# Shaping an antibody against a DUF2141 protein

The target is a DUF2141 domain-containing protein from Alphaproteobacteria. Its site consists mostly of loops, where hydrophobic side chains lie among charged ones and accessible backbone. The binder is an antibody Fv with a heavy and a light chain.

Target sequence: MPPARADTLVVTVRDIRSSEGDIRIALYNSADNFLVDGRTAATQSLSAQEGAVTFVFANLRPGIYAAAAFHDENRSGDFDTNFIGLPREGYGFSNGARALLGPPAFEDASVELVRSSAETDLPMNY

Starting design: VH: EVQLVESGGGLVQPGGSLRLSCAASGYTKKPVWFHWVRQAPGKGLEWVGYNAPETKGSNYNEKFKGRFTISSDKSKNTAYLQMNSLRAEDTAVYYCSRTDGRKDQVYWGQGTLVTVSS VL: DIQMTQSPSSLSASVGDRVTITCRASQAINYNFAWYQQKPGKAPKLLIYSEKNSQTGVPSRFSGSGSGTDFTLTISSLQPEDFATYYCQEFSFGPFTFGQGTKVEIK

Predicted structure:
């Protein structure tokens, strides 16, 4: 059954190791905004579920997006507070983009939203 | 294309202070994390900390608590390591390092020697 | 803090030998792992990151493997220019931790 919504990005966060706490996710809509405090295009949180959790971001403008998520297992706070020097808890980026002594580039995590919907995976790393 | 040059090393007495610089040339338009790594003579590598100039500030190996401060000057594309209350065990070559995640590369300077001796 | 235990501490080998260096983490790390080569008087150079991905320009004789707590760097046929000290590093948590190094000497 196709989605009836326009401009929707679906992010499946996978490889979640436990159902403790929350999965917190942020979208960014440009390289200049990527991982910059206060520059998110959207944010959501859902209770963690071992395996996978799916986030739906509706009513987005067409464009290029990247997502970053972390697993707030121990109630440490919001996403931005724990993203210095890489989180001690699980984290991940869309398209499976990888950190190398720091976060990946926006372009490595990019997902193009040029039709009414797009999907991407976000594998967690612990 | 990216080059890193450390400077500011030298001989200093215990209890003294020294400021190291790491000047980068090449591409500068993205947030760029600077790492400081040191190596005592005949010993292995030890991570000191980093500075993320655009967004995140600095983070440190707790071993250097309160004695070392990492900062940067975006306009000069330069990172700094301020070392205070130096001890003999701080004698080492100090390297700066940065990544270019788009190219999966880690760049290093050639290091600057700090000698702490009476 | 994560401890990285590297073995052996040193080894002697001949040109053409297969050389294997191991690194063990005190707790599981996922993709946040790297191998470095350092020649005397020079800065370290990245060889392998995320267990098995080579940096551009690294000879194919260098390979990485492993996951979880146990990681291996292999040099399939040692060359004279491979005489160096090799370090592993994790960057999953702060502080980022290096192994103590493995010195490879020519017999």
């Amino acid at each position: 059954m196709p989605p009836a919504r326009a401009d929707t990005l679906v992010v499946t966060v996978r490889d979640i190791r436990s159902s403790e706490g929350d999965i917190r996710i942020a979208l960014y809509n440009s390289a200049d905004n990527f991982l910059v405090d206060g520059r998110t295009a959207a944010t959501q949180s859902l209770s963690a579920q071992e395996g996978a959790v799916t986030f739906v971001f509706a009513n987005l403008r067409p464009g290029i997006y990247a997502a970053a998520a972390f697993h707030d297992e121990n109630r440490s706070g919001d996403f931005d507070t724990n993203f210095i020097g890489l989180p001690r808890e699980g984290y991940g980026f869309s398209n499976g983009a990888r950190a190398l002594l720091g976060p990946p580039a926006f372009e490595d995590a990019s997902v193009e939203l040029v039709r009414s919907s797009a999907e991407t995976d976000l594998p967690m790393n612990y | 294309e990216v080059q890193l040059v450390e400077s500011g090393g030298g001989l200093v007495q215990p209890g003294g202070s020294l400021r190291l610089s790491c000047a980068a040339s090449g591409y500068t338009k993205k947030p760029v994390w600077f790492h400081w790594v040191r190596q005592a003579p005949g010993k292995g590598l030890e991570w000191v900390g980093y500075n993320a100039p655009e967004t995140k500030g600095s983070n440190y190996n707790e071993k250097f608590k309160g004695r070392f401060t990492i900062s940067s000057d975006k306009s000069k594309n330069t990172a700094y390591l301020q070392m205070n209350s130096l001890r003999a065990e701080d004698t080492a070559v100090y390297y700066c390092s940065r990544t270019d995640g788009r190219k999966d590369q880690v760049y290093w300077g050639q290091g600057t020697l700090v000698t702490v001796s009476s | 803090d994560i401890q990285m235990t590297q073995s052996p501490s040193s080894l002697s080998a001949s040109v053409g030998d297969r050389v294997t260096i191991t690194c063990r983490a005190s707790q599981a790390i996922n993709y946040n792992f790297a191998w470095y080569q350092q020649k005397p008087g020079k800065a370290p150079k990245l060889l392998i990151y995320s267990e098995k991905n080579s940096q551009t320009g690294v000879p194919s004789r260098f390979s990485g493997s492993g996951s979880g707590t146990d990681f291996t760097l292999t040099i399939s046929s040692l060359q004279p220019e491979d005489f160096a000290t090799y370090y592993c590093q994790e960057f999953s948590f702060g502080p980022f931790t290096f192994g103590q190094g493995t010195k490879v000497e020519i017999k």

All structures here are models, and the effects on binding are computed estimates that no experiment has tested. Residues are numbered sequentially along each chain.

At the start, target Leu100 and Leu101 sit among heavy Thr99, heavy Val106 and light Phe91. Each mutant is built on and compared with the template, the best design so far.

## 1. Light Tyr31 to Asn

Q: What happens when light Tyr31, in CDR-L1, changes to Asn?

A: The mutant outperforms the starting design in silico and becomes the template. The tyrosine rests against target Arg98 and Asn125, whereas the asparagine hydrogen-bonds to Asn125 and pairs its backbone with that of target Tyr126. A small polar residue may fit this end of the target better. The pose also shifts, bringing heavy Trp47 and Asn59 against target Phe83, so the benefit need not be local.

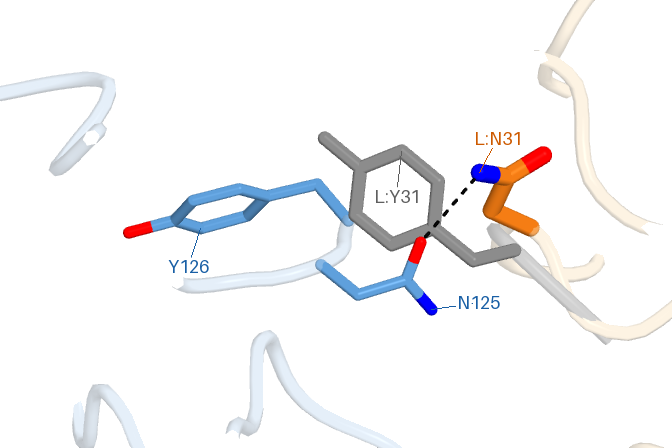
Light Tyr31 to Asn near target Asn125 and Tyr126, with the old binder laid onto the new pose (old side chain gray, new orange, target blue). The close-ups each come from a single predicted structure, whose polar contacts are dashed; the text follows the consensus of the predictions, so the two can differ.

## 2. Heavy Glu54 to Asn

Q: How does heavy Glu54 to Asn, in CDR-H2, fare?

A: It performs about the same in silico, so the template stays. The change removes a negative charge near target Asp32, but the asparagine only grazes target Ala31, and heavy Thr55 loses contact with target Val36. These effects may cancel.

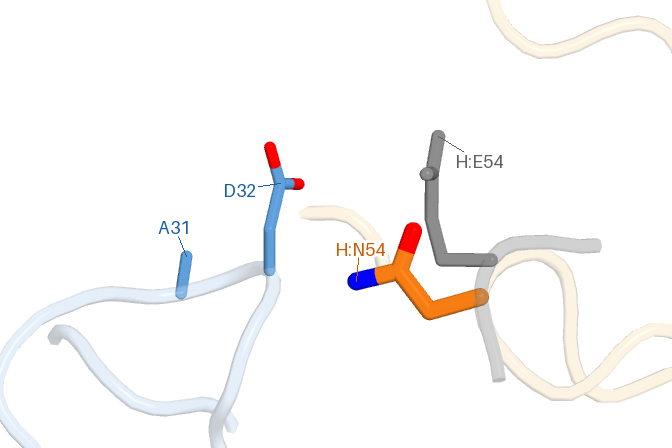
Heavy Glu54 to Asn, with target Ala31 and Asp32.

## 3. Heavy Glu54 to Asn and Thr55 to Asn

Q: What if heavy Glu54 to Asn comes with neighboring Thr55 to Asn?

A: The predicted loss is large, and the pair is dropped. In the template, heavy Thr55 lies against target Val36; the mutant cannot be placed reliably enough to compare contacts. Since heavy Asn54 alone is neutral, the second change is implicated, perhaps because it removes threonine's methyl group from a hydrophobic surface.

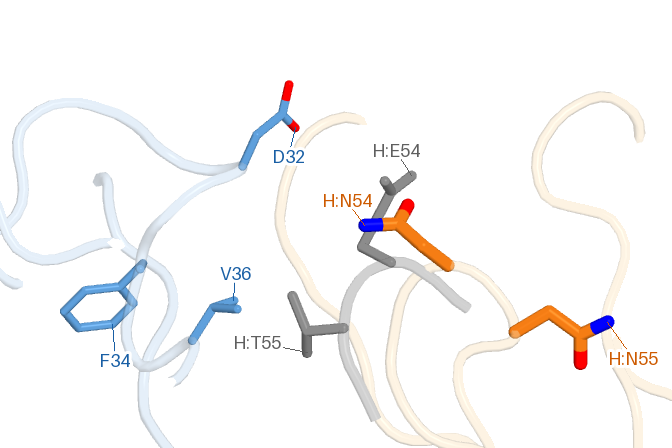
Heavy Glu54 to Asn and Thr55 to Asn, laid onto the earlier pose near target Asp32, Phe34 and Val36.

## 4. Heavy Asp104 to Trp

Q: What follows from heavy Asp104 to Trp in CDR-H3?

A: It underperforms in silico, and aspartate stays. A salt bridge to target Arg98 gives way to a ring lying against that arginine, while light Leu46 loses contact with target Leu100. An opposite charge seems to suit this spot better than aromatic bulk.

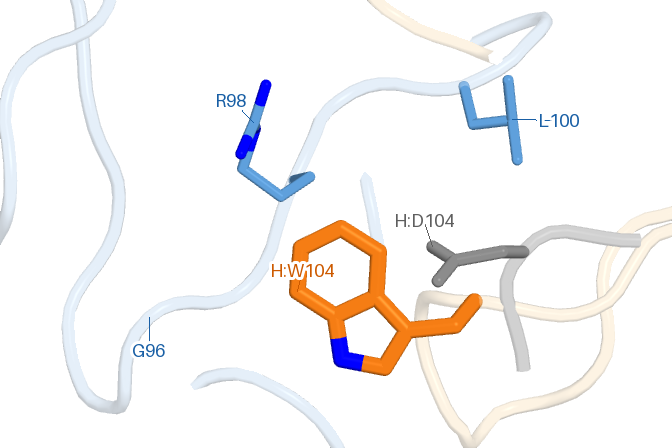
Heavy Asp104 to Trp, with target Gly96, Arg98 and Leu100.

## 5. Light Phe91 to Ser

Q: What does light Phe91 to Ser do in CDR-L3?

A: It brings a predicted loss and is set aside. The phenylalanine nestles against target Leu86, Leu100 and Leu101. The mutant's pose is uncertain, but serine is probably too small and polar to cover these leucines.

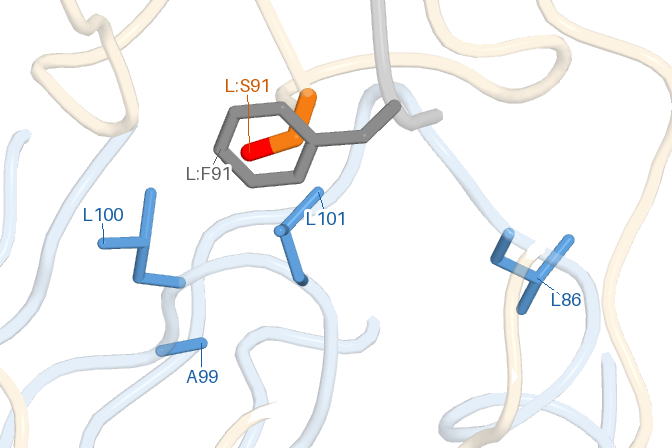
Light Phe91 to Ser, with target Leu86, Leu100 and Leu101.

## 6. Light Phe91 to Tyr and Phe96 to Tyr

Q: How does CDR-L3 respond to light Phe91 to Tyr plus Phe96 to Tyr?

A: The mutant underperforms in silico, so both phenylalanines remain. Both new rings still meet target Leu101, but light residue 91 loses target Leu100 and light residue 96 loses target Ile84 as the pose shifts. Hydroxyl groups may be awkward in this nonpolar patch, though neither change is tested alone.

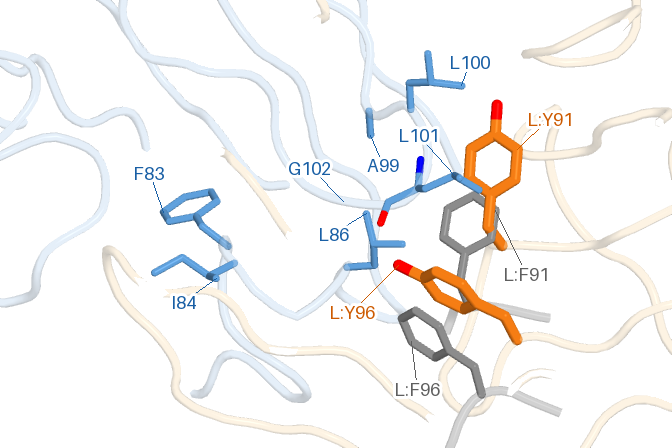
Light Phe91 to Tyr and Phe96 to Tyr, with target Ile84, Leu86, Leu100 and Leu101.

## 7. Heavy Gln105 to Pro and light Phe96 to Leu

Q: What comes of heavy Gln105 to Pro in CDR-H3, together with light Phe96 to Leu?

A: The result is a predicted loss, leaving the template unchanged. Proline sits against target Leu100, which glutamine only brushes. Leucine keeps the phenylalanine's contact with target Ile84 but misses Leu101, and heavy Thr99 parts from target Leu100. Either the missing ring or a stiffer loop could be responsible.

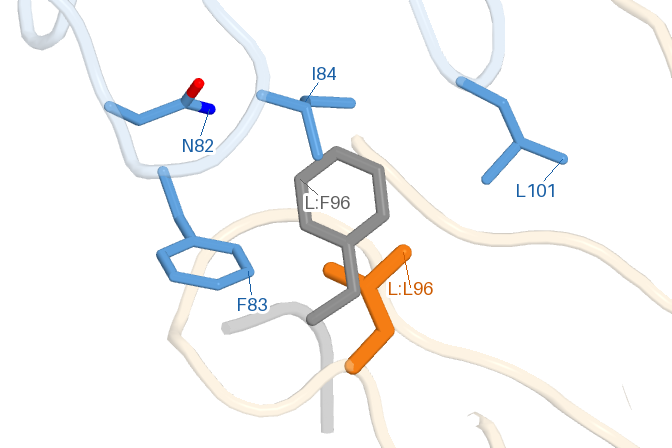
Light Phe96 to Leu, with target Phe83, Ile84 and Leu101.

## 8. Heavy Lys29 to Arg and light Asn30 to Tyr

Q: How do heavy Lys29 to Arg in CDR-H1 and light Asn30 to Tyr in CDR-L1 fare together?

A: They underperform in silico, and neither is kept. Lysine scarcely reaches target Glu107, while arginine forms a salt bridge with target Asp108. However, the asparagine's hydrogen bonds to the backbone of target Pro87 and Arg88 disappear, and tyrosine finds no lasting partner. That cost may outweigh the new bridge.

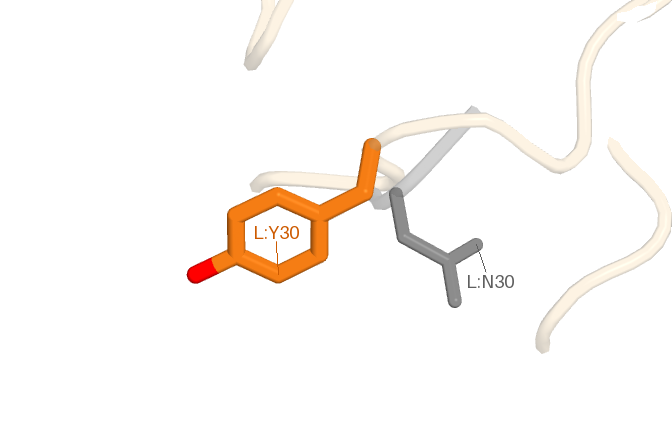
Light Asn30 to Tyr, with the old binder laid onto the new pose and no target residue within drawing range.

## 9. Heavy Glu54 to Asn and light Asn32 to Arg

Q: What if heavy Glu54 to Asn is paired with light Asn32 to Arg in CDR-L1?

A: The pair gives a predicted gain, and both changes enter the template. Light Asn32 hydrogen-bonds to target Tyr91; the longer arginine lies along target Arg88 and Tyr91 and bonds to the backbone of target Pro87, Glu89 and Tyr126. Heavy Asn54, free of glutamate's repulsion from target Asp32, now bonds to the backbone of target Ala31 and Phe34. Some heavy-chain contacts with target Phe83 and Ile84 are lost.

Because heavy Asn54 alone is neutral, the arginine likely matters, although the two may cooperate.

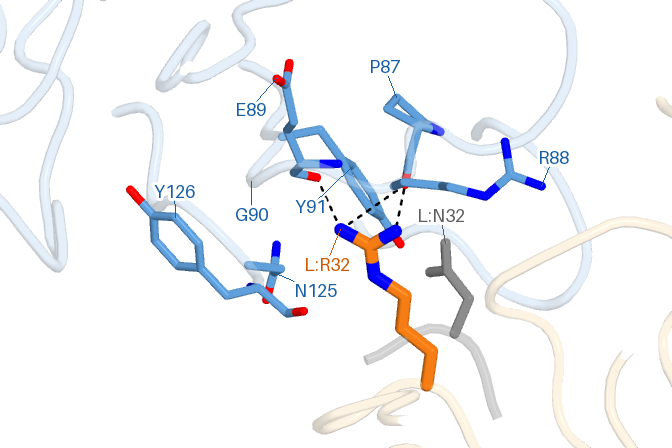
Light Asn32 to Arg, with target Pro87, Arg88, Glu89, Tyr91 and Tyr126.

## 10. Heavy Val106 to Thr

Q: What is the effect of heavy Val106 to Thr in CDR-H3?

A: A predicted loss follows, so valine stays. Valine presses against target Leu100, which threonine hardly meets. The two have similar shapes, suggesting that a hydroxyl is a poor substitute for a methyl beside this leucine.

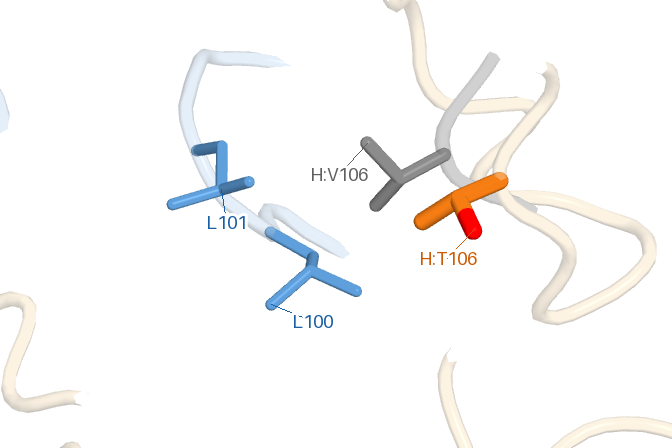
Heavy Val106 to Thr, with target Leu100 and Leu101.

## 11. Light Phe96 to Ile

Q: How does light Phe96 to Ile compare with the template?

A: It underperforms in silico and is dropped. In this template the ring contacts target Leu86; isoleucine loses that contact and only skims target Leu101. Hydrophobicity alone seems insufficient without the ring's reach.

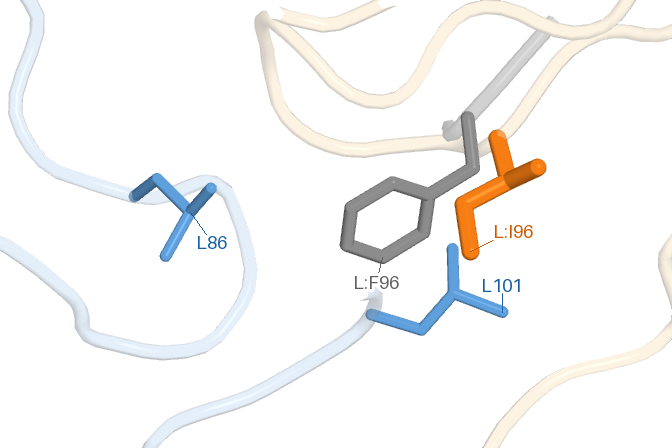
Light Phe96 to Ile, with target Leu86 and Leu101.

## 12. Heavy Thr55 to Phe

Q: What happens with heavy Thr55 to Phe in CDR-H2?

A: The mutant underperforms by a wide margin in silico, and threonine remains. Phenylalanine keeps threonine's contact with target Leu35 and adds target Pro103, while heavy Asn54 loses its bond to target Ala31. Bulk may disturb the loop, but the contacts do not explain so large a loss.

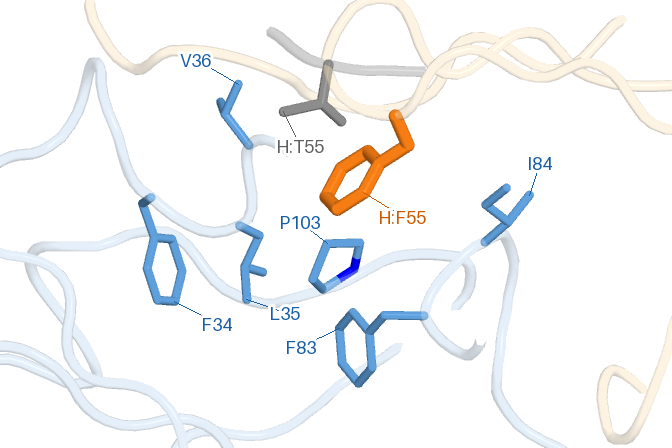
Heavy Thr55 to Phe, with target Leu35, Val36 and Pro103.

## 13. Heavy Asn54 to Phe and Thr55 to Asn

Q: What about heavy Asn54 to Phe combined with Thr55 to Asn?

A: This is a large predicted loss, and the template holds. Phenylalanine's side chain cannot replace the hydrogen bonds to target Ala31 and Phe34, and heavy Asn55 only brushes target Leu35, where threonine rests. Both changes may contribute.

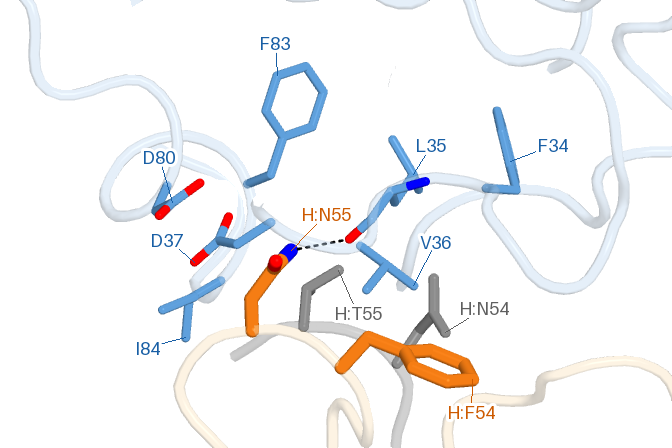
Heavy Asn54 to Phe and Thr55 to Asn near target Phe34, Leu35 and Val36, with the old binder laid onto the new pose.

## 14. Heavy Lys30 to His and light Ser92 to Tyr

Q: What results from heavy Lys30 to His in CDR-H1 plus light Ser92 to Tyr in CDR-L3?

A: The predicted gain is large, and both changes are kept. Each old residue makes only glancing contact. Histidine now sits against target Ala31 and Glu107 and hydrogen-bonds to the latter, while tyrosine lies along target Arg88 and bonds to its backbone. Elsewhere, heavy Tyr50 bonds to the backbone of target Ile84, and heavy Lys74 forms a salt bridge with target Asp32. Polar rings plausibly suit these edges by combining surface contact with hydrogen bonding, but their separate contributions are unknown.

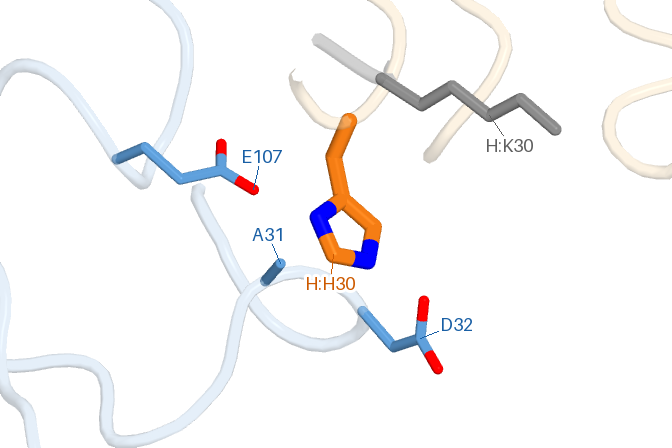
Heavy Lys30 to His, with target Ala31, Asp32 and Glu107.

## What this target wants from a binder

Mutant 14 is the best design overall, far outperforming the start in silico with a confidently modeled interface. It carries heavy Lys30 to His and Glu54 to Asn, plus light Tyr31 to Asn, Asn32 to Arg and Ser92 to Tyr.

Final design: VH: EVQLVESGGGLVQPGGSLRLSCAASGYTKHPVWFHWVRQAPGKGLEWVGYNAPNTKGSNYNEKFKGRFTISSDKSKNTAYLQMNSLRAEDTAVYYCSRTDGRKDQVYWGQGTLVTVSS VL: DIQMTQSPSSLSASVGDRVTITCRASQAINNRFAWYQQKPGKAPKLLIYSEKNSQTGVPSRFSGSGSGTDFTLTISSLQPEDFATYYCQEFYFGPFTFGQGTKVEIK

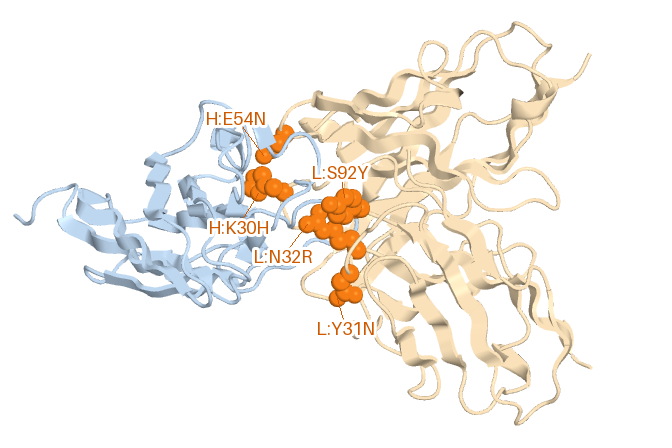
The final complex, with the target pale blue, the binder pale orange and side chains that differ from the start as orange spheres.

The predictions favor a hydrophobic center around target Leu100 and Leu101: phenylalanine at light 91 and 96 and valine at heavy 106. Heavy Trp33, His35 and Thr99 also line this center, though they are never varied.

Around it, the models favor side chains that hydrogen-bond to target backbone, as light Asn30, light Arg32 and heavy Asn54 do. They also prefer asparagine over tyrosine at light 31, compact threonine at heavy 55, aspartate at heavy 104 facing target Arg98, and the polar rings of heavy His30 and light Tyr92 as a pair.

The predictions argue against smaller or more polar residues in the center, aromatic bulk at heavy 55 or 104, and asparagine at heavy 55. They also disfavor mutants that gain a contact while giving up established hydrogen bonds to the target's backbone.